# Fitting a helical minibinder to a DUF4760 domain-containing protein

A surface that mixes oily and charged side chains poses a double problem: a binder must cover the nonpolar patches closely without stripping water from charges it cannot pair. The largely helical site on this DUF4760 domain-containing protein from Pseudomonadota is such a surface. All structures and binding effects described here are computed, and none is measured.

Target sequence: MLLDTETFRFLGETIGYWLQTIAIVASAIFAGSQIRALRKQHTSNDIQWKQRATVDAVIADKRDATLINSRLMYAKLKENNTDFNTIGAQSLLANEKENQAILDVLNNYEFMAAGIKEGAFDEEIYKRMKRSLIIKDWEKLELYVRALRKREQRDRLFSEFQWLAEKWMAEDDA

Starting binder, 63 residues: DRDRDRDRDRLRRFLRRLFHQLQRNFRRMLRLMRRNGFSPDFIGFFFRIYQKLFDFILKLLKQ

Predicted structure:
């Protein structure tokens, strides 16, 4: 490549500026990649926080003596072919122990479902642990919930539990 | 989280310093091109290349 005298002088006078421009661009690419990495790390930490919160909530439920006893009572009601529609339609005082057990189970599912909907808990971890129970218990307790909504004139009772159960039922059909 | 926010702010300030350094280099090179009699068309082409470099750094600052 033949360079004339003026082109050679220009390159010599500007070689430092060309090198500095290359260094600036390389430094900008590096700084930009570090900013992206910091944003990605923040997202990963949020996912891990949700996962730990979800596992801790399920472990706490397993250690909750009141909830354990309520689930045992509910299991007995299921074995006895209890008419959950009738219990939900009657006064809570008529079947105090039965209603307490059913409501404790329903309130626990409602709490977890609301937390999943609001992004406080990790849905995929809860699904791995509880998918069958959520679906089966909604199917079993739907008539109780609908009767209770009618009796209390509160259409939204346990709507988050219903939402979660129906979402997971629909995913099976897909 | 506060530590990551401080690190991002430091990186953004560094990018701003790089932007200003690039501006100074551009002005100096432009001056030398005019002194050495480069055509307006070639200088215009060079100007457009550096505009893309400036835009690139500005995009990194906005992320």

The binder has two helices. At the outset, its L11, F14, L15 and L18 lie along the target helix bearing I24, A28 and A31, while its M29, L32 and F46 meet the target's aromatic cluster of F10, Y17 and W18. Each round alters the parent sequence, meaning the best design so far, and is judged against it. Changes always refer to the binder.

## Round 1: R34F, N36H, P40D and Q63L

In the binder, R34 and P40 have no stable partners, N36 grazes target E6, F10 and E13, and terminal Q63 touches target I35 and hydrogen-bonds to the backbone of G32. With all four replaced, the modelled interaction gets stronger, and the variant becomes the parent sequence.

The binder shifts position. Its F34 settles against target L92, L103 and their neighbors, H36 hydrogen-bonds to target E6 and E13, and L63 rests against target G32, I35 and R36. Binder D40 hydrogen-bonds to target S91 and the L92 backbone and forms a salt bridge with R151, although E152 is close. Both nonpolar burial and polar pairing plausibly help, but their shares cannot be separated.

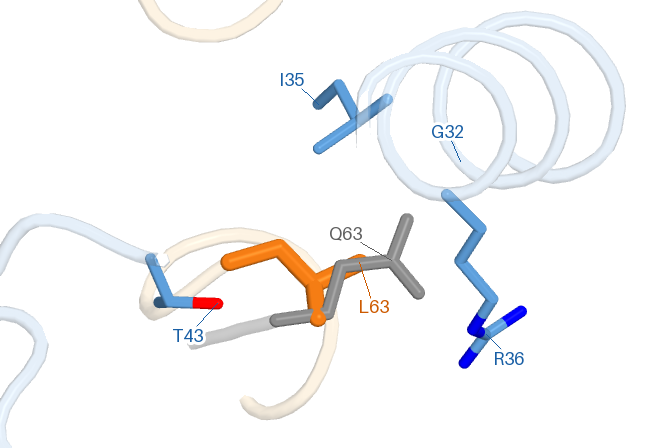
Q63L near target G32, I35 and R36, with the old binder laid onto the new pose, the old side chain gray, the new one orange and target residues blue. In every panel, a dashed line is a polar contact in that particular model; only those that persist from model to model count as bonds in the text.

## Round 2: D5N and R12E

Binder D5 makes no lasting contact, while R12 lies against target W49. The pair of changes is predicted to be deleterious and is dropped. Neither new residue engages the target. Arginine can lay its flat, positive group against a tryptophan ring, so losing that contact to a shorter, negative glutamate is a likely cost.

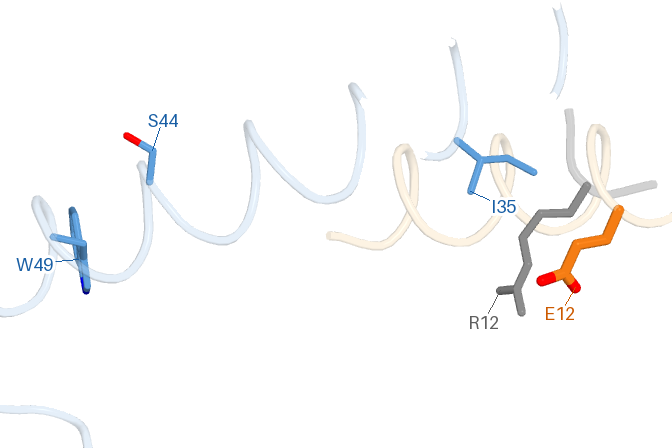
R12E beside target I35, S44 and W49.

## Round 3: N25S and F34K

Binder N25 hydrogen-bonds to target Q20, and F34 covers the target patch between L92 and L103. This variant comes out behind in the prediction, so the parent sequence stays. The pose moves, and S25 only brushes target Y17 and T21. Binder K34 gains a salt bridge with target E96 but leaves L92 and L103. An exposed ion pair may be poor compensation for the lost aromatic packing and hydrogen bond.

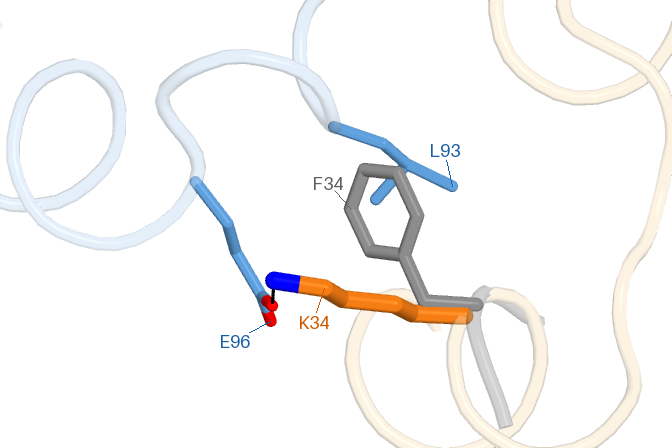
F34K with target L93 and E96, the old binder laid onto the new pose.

## Round 4: D9V and L18R

Binder D9 touches target W49, and L18 sits against target I24, S27 and A28. By the model, the variant is far less likely to bind, and it is discarded. No reliable arrangement of the complex emerges. L18R is the more suspect change, since it puts a long, charged side chain on a mostly nonpolar helix face with no acid to meet it.

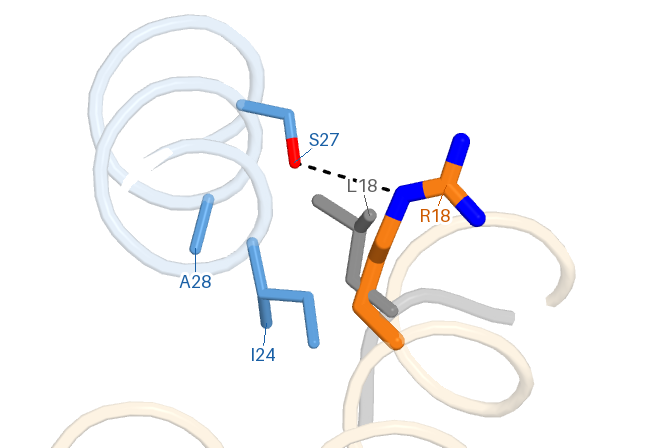
L18R at target I24, S27 and A28.

## Round 5: R13D, F26A, L30R and F46A

Binder R13 skims target W49, F26 contacts target N107 and F111, L30 meets target L103, and F46 leans on target W18. The modelled interaction gets weaker, and the set is rejected. None of the replacements holds a contact. Trimming two phenylalanines to alanine probably uncovers aromatic surface on both sides of the site, though no single change can be blamed.

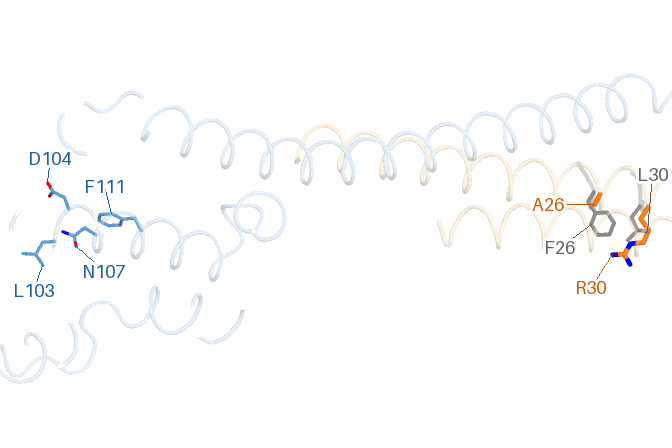
L30R and F26A near target L103, D104, N107 and F111.

## Round 6: L15M and L53F

Binder L15 fits against target A28 and A31, and L53 against target V25. Together the changes are computed to be strongly unfavorable and are not kept. The model cannot place the binder with confidence. Both replacements are nonpolar, which points to shape: a longer methionine or bulkier phenylalanine may not fit where helices approach so closely.

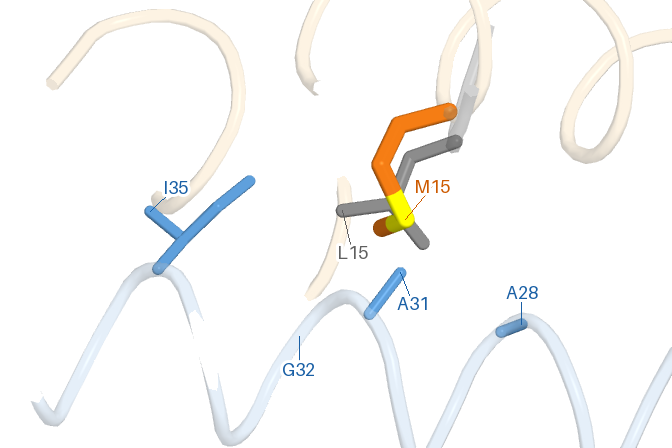
L15M beside target A28, A31, G32 and I35.

## Round 7: R27K and L58M

Binder R27 forms a salt bridge with target D64 and touches T66 and D104, while L58 lies over target A114 and G115. The variant falls far behind in the prediction and is set aside. No trustworthy pose is available to explain why. Lysine keeps the charge but lacks arginine's broad hydrogen-bonding group, which may matter here; a poor methionine fit is also possible.

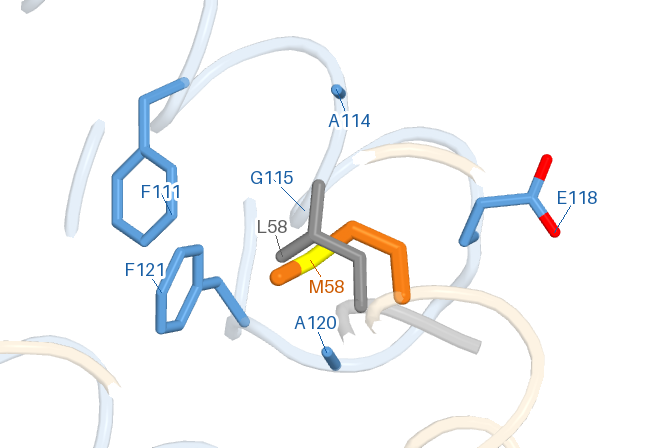
L58M among target F111, A114, G115 and F121.

## Round 8: L30V and L58Q

Binder L30 touches target L103, and L58 covers target A114 and G115. These changes are predicted to be neutral, and the parent sequence is retained. Both positions lose their contacts, but the pose shifts and hydrogen bonds form from binder R4 to target H42 and from binder N25 to the target Y17 backbone. Neither leucine seems indispensable, which casts more suspicion on R27K in round 7.

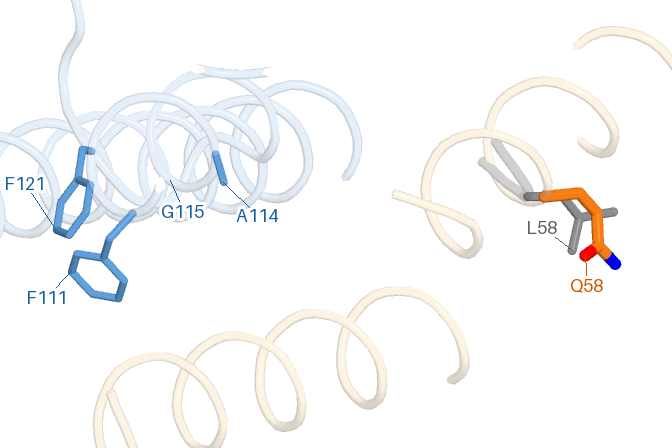
L58Q near target F111, A114, G115 and F121.

## Round 9: Q21L and F47Y

Binder Q21 rests against target I24, and F47 lightly contacts target N107, L157 and F158. The modelled interaction becomes much weaker, so neither change is adopted. The placement of the binder is now uncertain. Tyrosine might bury a hydroxyl without a partner, but the parent's contacts do not explain so large a loss.

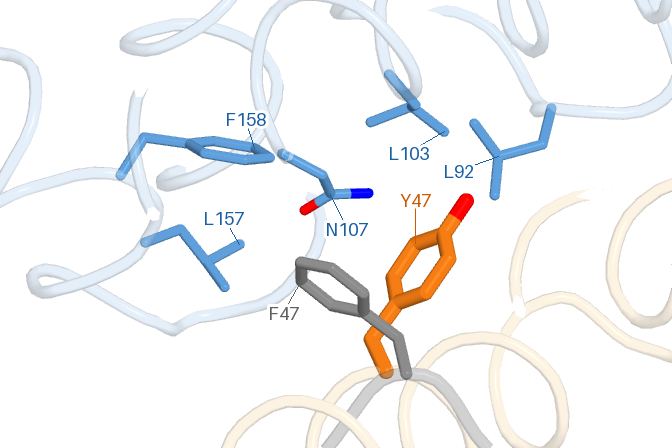
F47Y with target L92, L103, N107, L157 and F158.

## Round 10: R4V and F14L

Binder R4 touches target L38 and sits near the like charge of K40; F14 lies against target S27 and A31. The variant comes out about level in the prediction and is not carried forward. Binder V4 meets target L38 and K40, while L14 scarcely reaches target A31. Relief of repulsion may offset the lost packing, or both effects may be small.

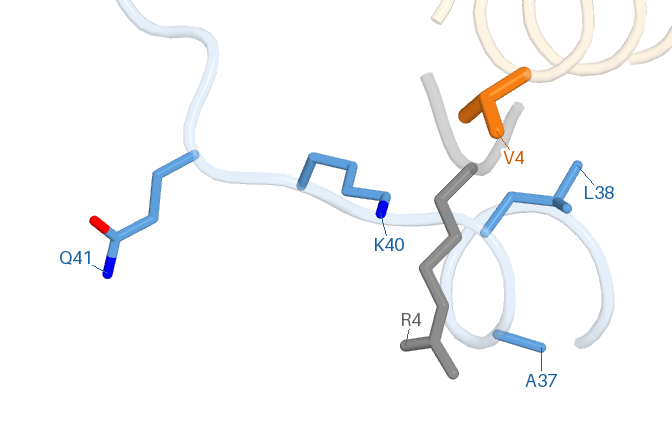
R4V beside target A37, L38, K40 and Q41.

## Round 11: R8K and L58P

Binder R8 contacts target I35, and L58 faces target A114 and G115 from within the second helix. The pair is predicted to be severely deleterious and is abandoned. No dependable complex is found. Proline lacks the backbone NH that a helix needs, so distortion of the binder is a likelier cause than loss of leucine contacts that round 8 could spare.

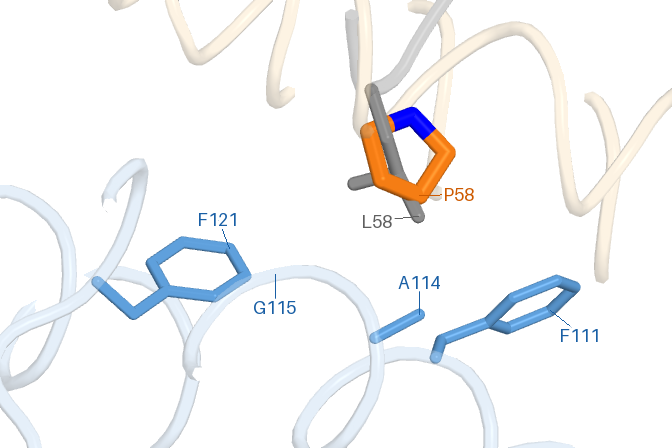
L58P near target F111, A114, G115 and F121.

## Round 12: R4E, N25T, F26I and D40Y

Binder R4 touches target L38, N25 bonds to target Q20, F26 meets target N107 and F111, and D40 pairs with target S91 and R151. This combination is much less likely to bind, by the model, and the parent sequence stands. The pose is too uncertain to interpret. Tyrosine cannot reproduce the aspartate's salt bridge, and adjacent β-branched residues may strain the first helix.

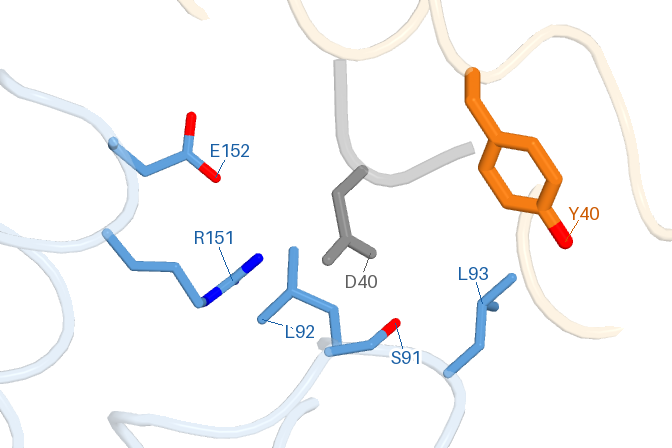
D40Y near target S91, L92, R151 and E152, with the variant laid onto the earlier design's pose.

## Round 13: L63I

Binder L63 lies against target G32, I35 and R36. Its isomer is computed to be unfavorable and is not retained. Isoleucine still touches target I35 and R36 but loses G32, and binder R31 loses its hydrogen bond to target S70. Branching farther from the backbone apparently lets leucine fill the hollow over the glycine better.

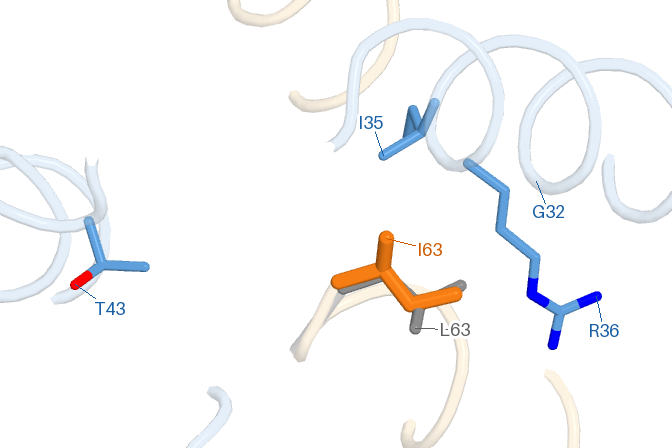
L63I at target G32, I35 and R36.

## Round 14: F26Q

Binder F26 sits against target N107 and F111. With glutamine there, the modelled interaction weakens, so phenylalanine stays. The new side chain only grazes those two residues. A polar amide probably covers the target's aromatic ring poorly, and it finds no compensating hydrogen bond.

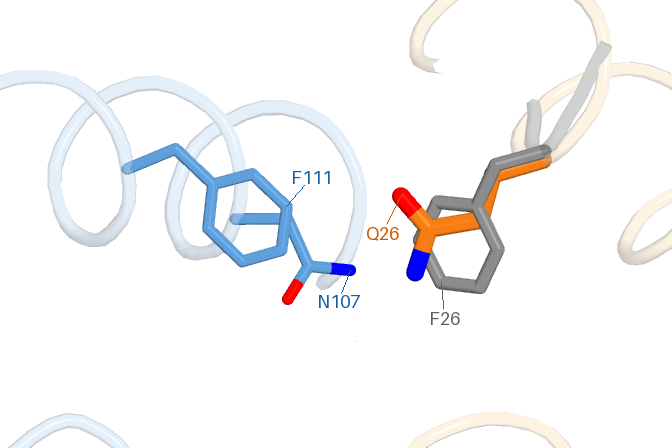
F26Q beside target N107 and F111.

## Round 15: G44L

Binder G44, in the second helix, has no side chain and no lasting contact. Leucine comes out ahead in the prediction and enters the parent sequence. It lies against target E152 and R154, presumably along their nonpolar stems, and should also stabilize the helix better than glycine. Elsewhere, binder R27 gains a salt bridge with target D61, and binder R16 bonds to the target R52 backbone.

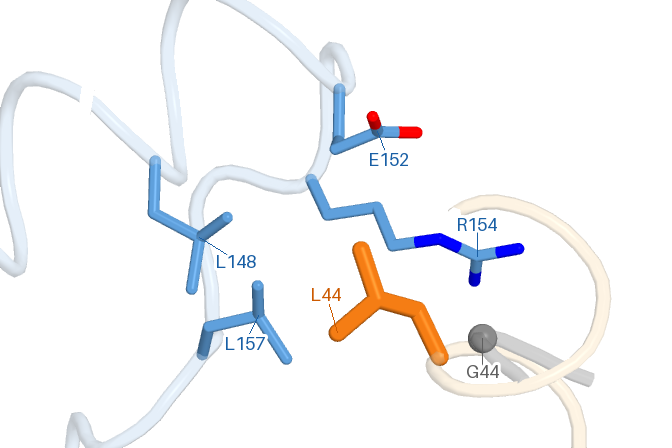
G44L among target L148, E152, R154 and L157.

## Round 16: F26M

Binder F26 still contacts target N107 and F111. Methionine is predicted to be neutral, and the parent sequence is unchanged. It keeps the F111 contact but not N107, while binder Q23 gains a hydrogen bond to target N108 and binder R27 loses its bridge to target D61. Set beside glutamine, this suggests that position 26 needs nonpolar reach more than a ring.

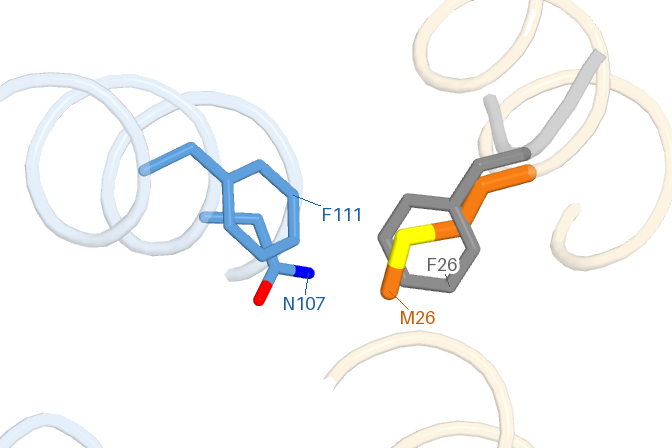
F26M beside target N107 and F111.

## Round 17: M29H and D55R

Binder M29 lies against target Y17 and W18, and D55 just reaches target A114. The variant is more likely to bind, by the model, and becomes the parent sequence. Binder H29 keeps both aromatic neighbors and adds a hydrogen bond to target T14, while R55 forms salt bridges with target E110 and E160. Nearby, binder N25 trades target Q20 for T21 and the Y17 backbone. Either the polar ring or the charge reversal could account for the gain.

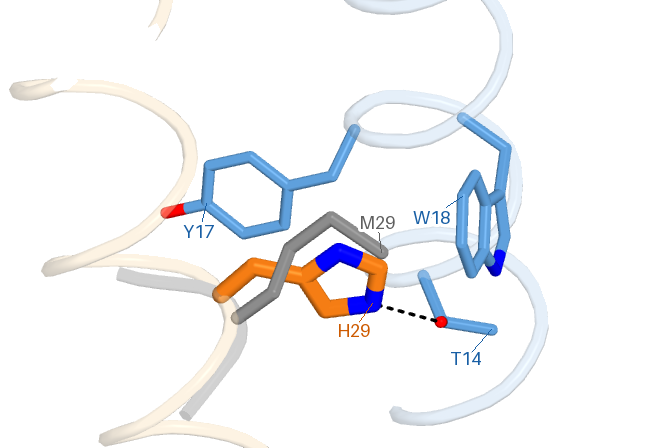
M29H with target T14, Y17 and W18.

## Round 18: R17Q and F45D

Neither binder R17 nor F45 has a persistent target partner. Replacing them is computed to be favorable, and both changes join the parent sequence. Binder Q17 remains free, but D45 forms a salt bridge with target R154, which also gains a backbone hydrogen bond with binder D41. Pairing this arginine is the likeliest benefit, although R17Q may contribute indirectly.

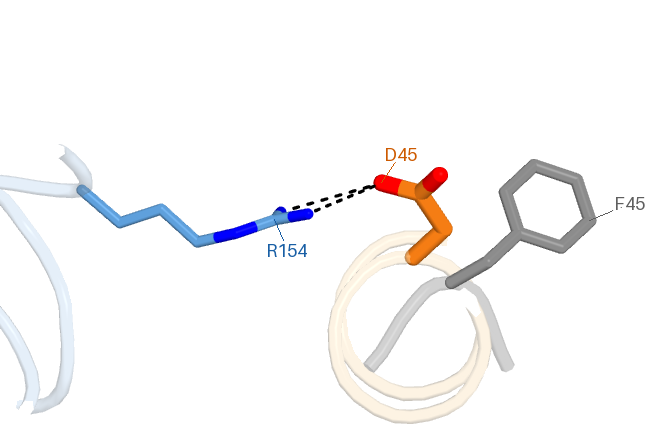
F45D beside target R154.

## Round 19: D9N

In the current parent sequence, binder D9 makes no sustained contact. With asparagine, the modelled interaction is essentially unchanged, and the change is left out. Binder N9 touches target W49, while binder R16 loses its contact with target R52. The negative charge at this peripheral position appears to matter little.

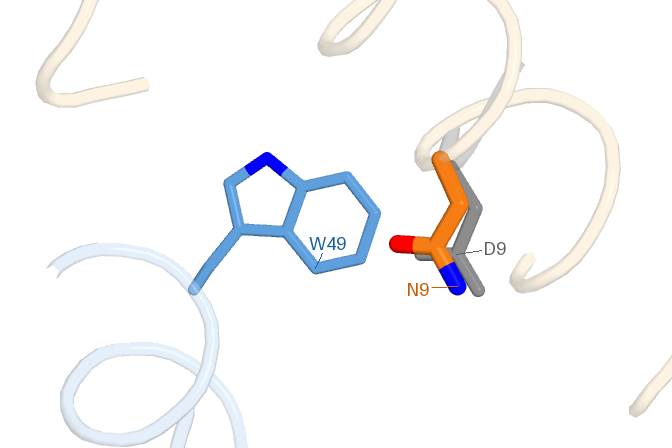
D9N near target W49.

## The resulting design

The best design is the round 18 variant: DRDRDRDRDRLRRFLRQLFHQLQRNFRRHLRLMFRHGFSDDFILDFFRIYQKLFRFILKLLKL

It carries R17Q, M29H, R34F, N36H, P40D, G44L, F45D, D55R and Q63L. It comes out far ahead of the starting binder in the prediction, and its interface is modelled with confidence.

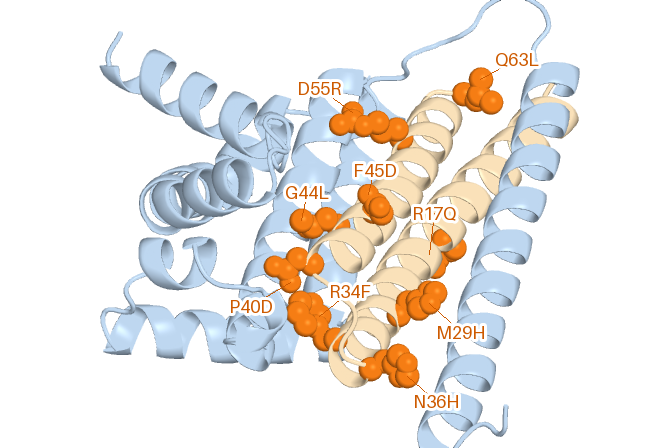
The whole final complex, with the target pale blue, the binder pale orange and side chains that differ from the start as orange spheres.

## What the target wants from a binder

The predictions favor closely fitted nonpolar side chains along the target helix from I24 to I35, with leucines at binder positions 15, 18, 53 and 63. They also favor phenylalanine or methionine at binder 26 against target F111, and leucine at binder 44 beside target E152 and R154. Positions 26, 44 and 63 have the firmest support, having been changed alone. Grouped changes suggest aromatic rings at binder 34 over target L92 and L103, and at binder 29 and 46 against target W18.

Around this packing, the model prefers complementary charges: aspartates at binder 40 and 45 for target R151 and R154, and arginines at binder 27 and 55 for target D61, D64 and E160. Arginine also appears to suit binder 12, beside target W49. Binder positions 4, 9, 14, 30 and 58 tolerate some substitution.

The predictions argue against charge or extra bulk on the tight nonpolar face, short or polar side chains at binder 26, and proline inside the second helix. Even a swap as mild as leucine to isoleucine can lower predicted binding where the fit depends on shape.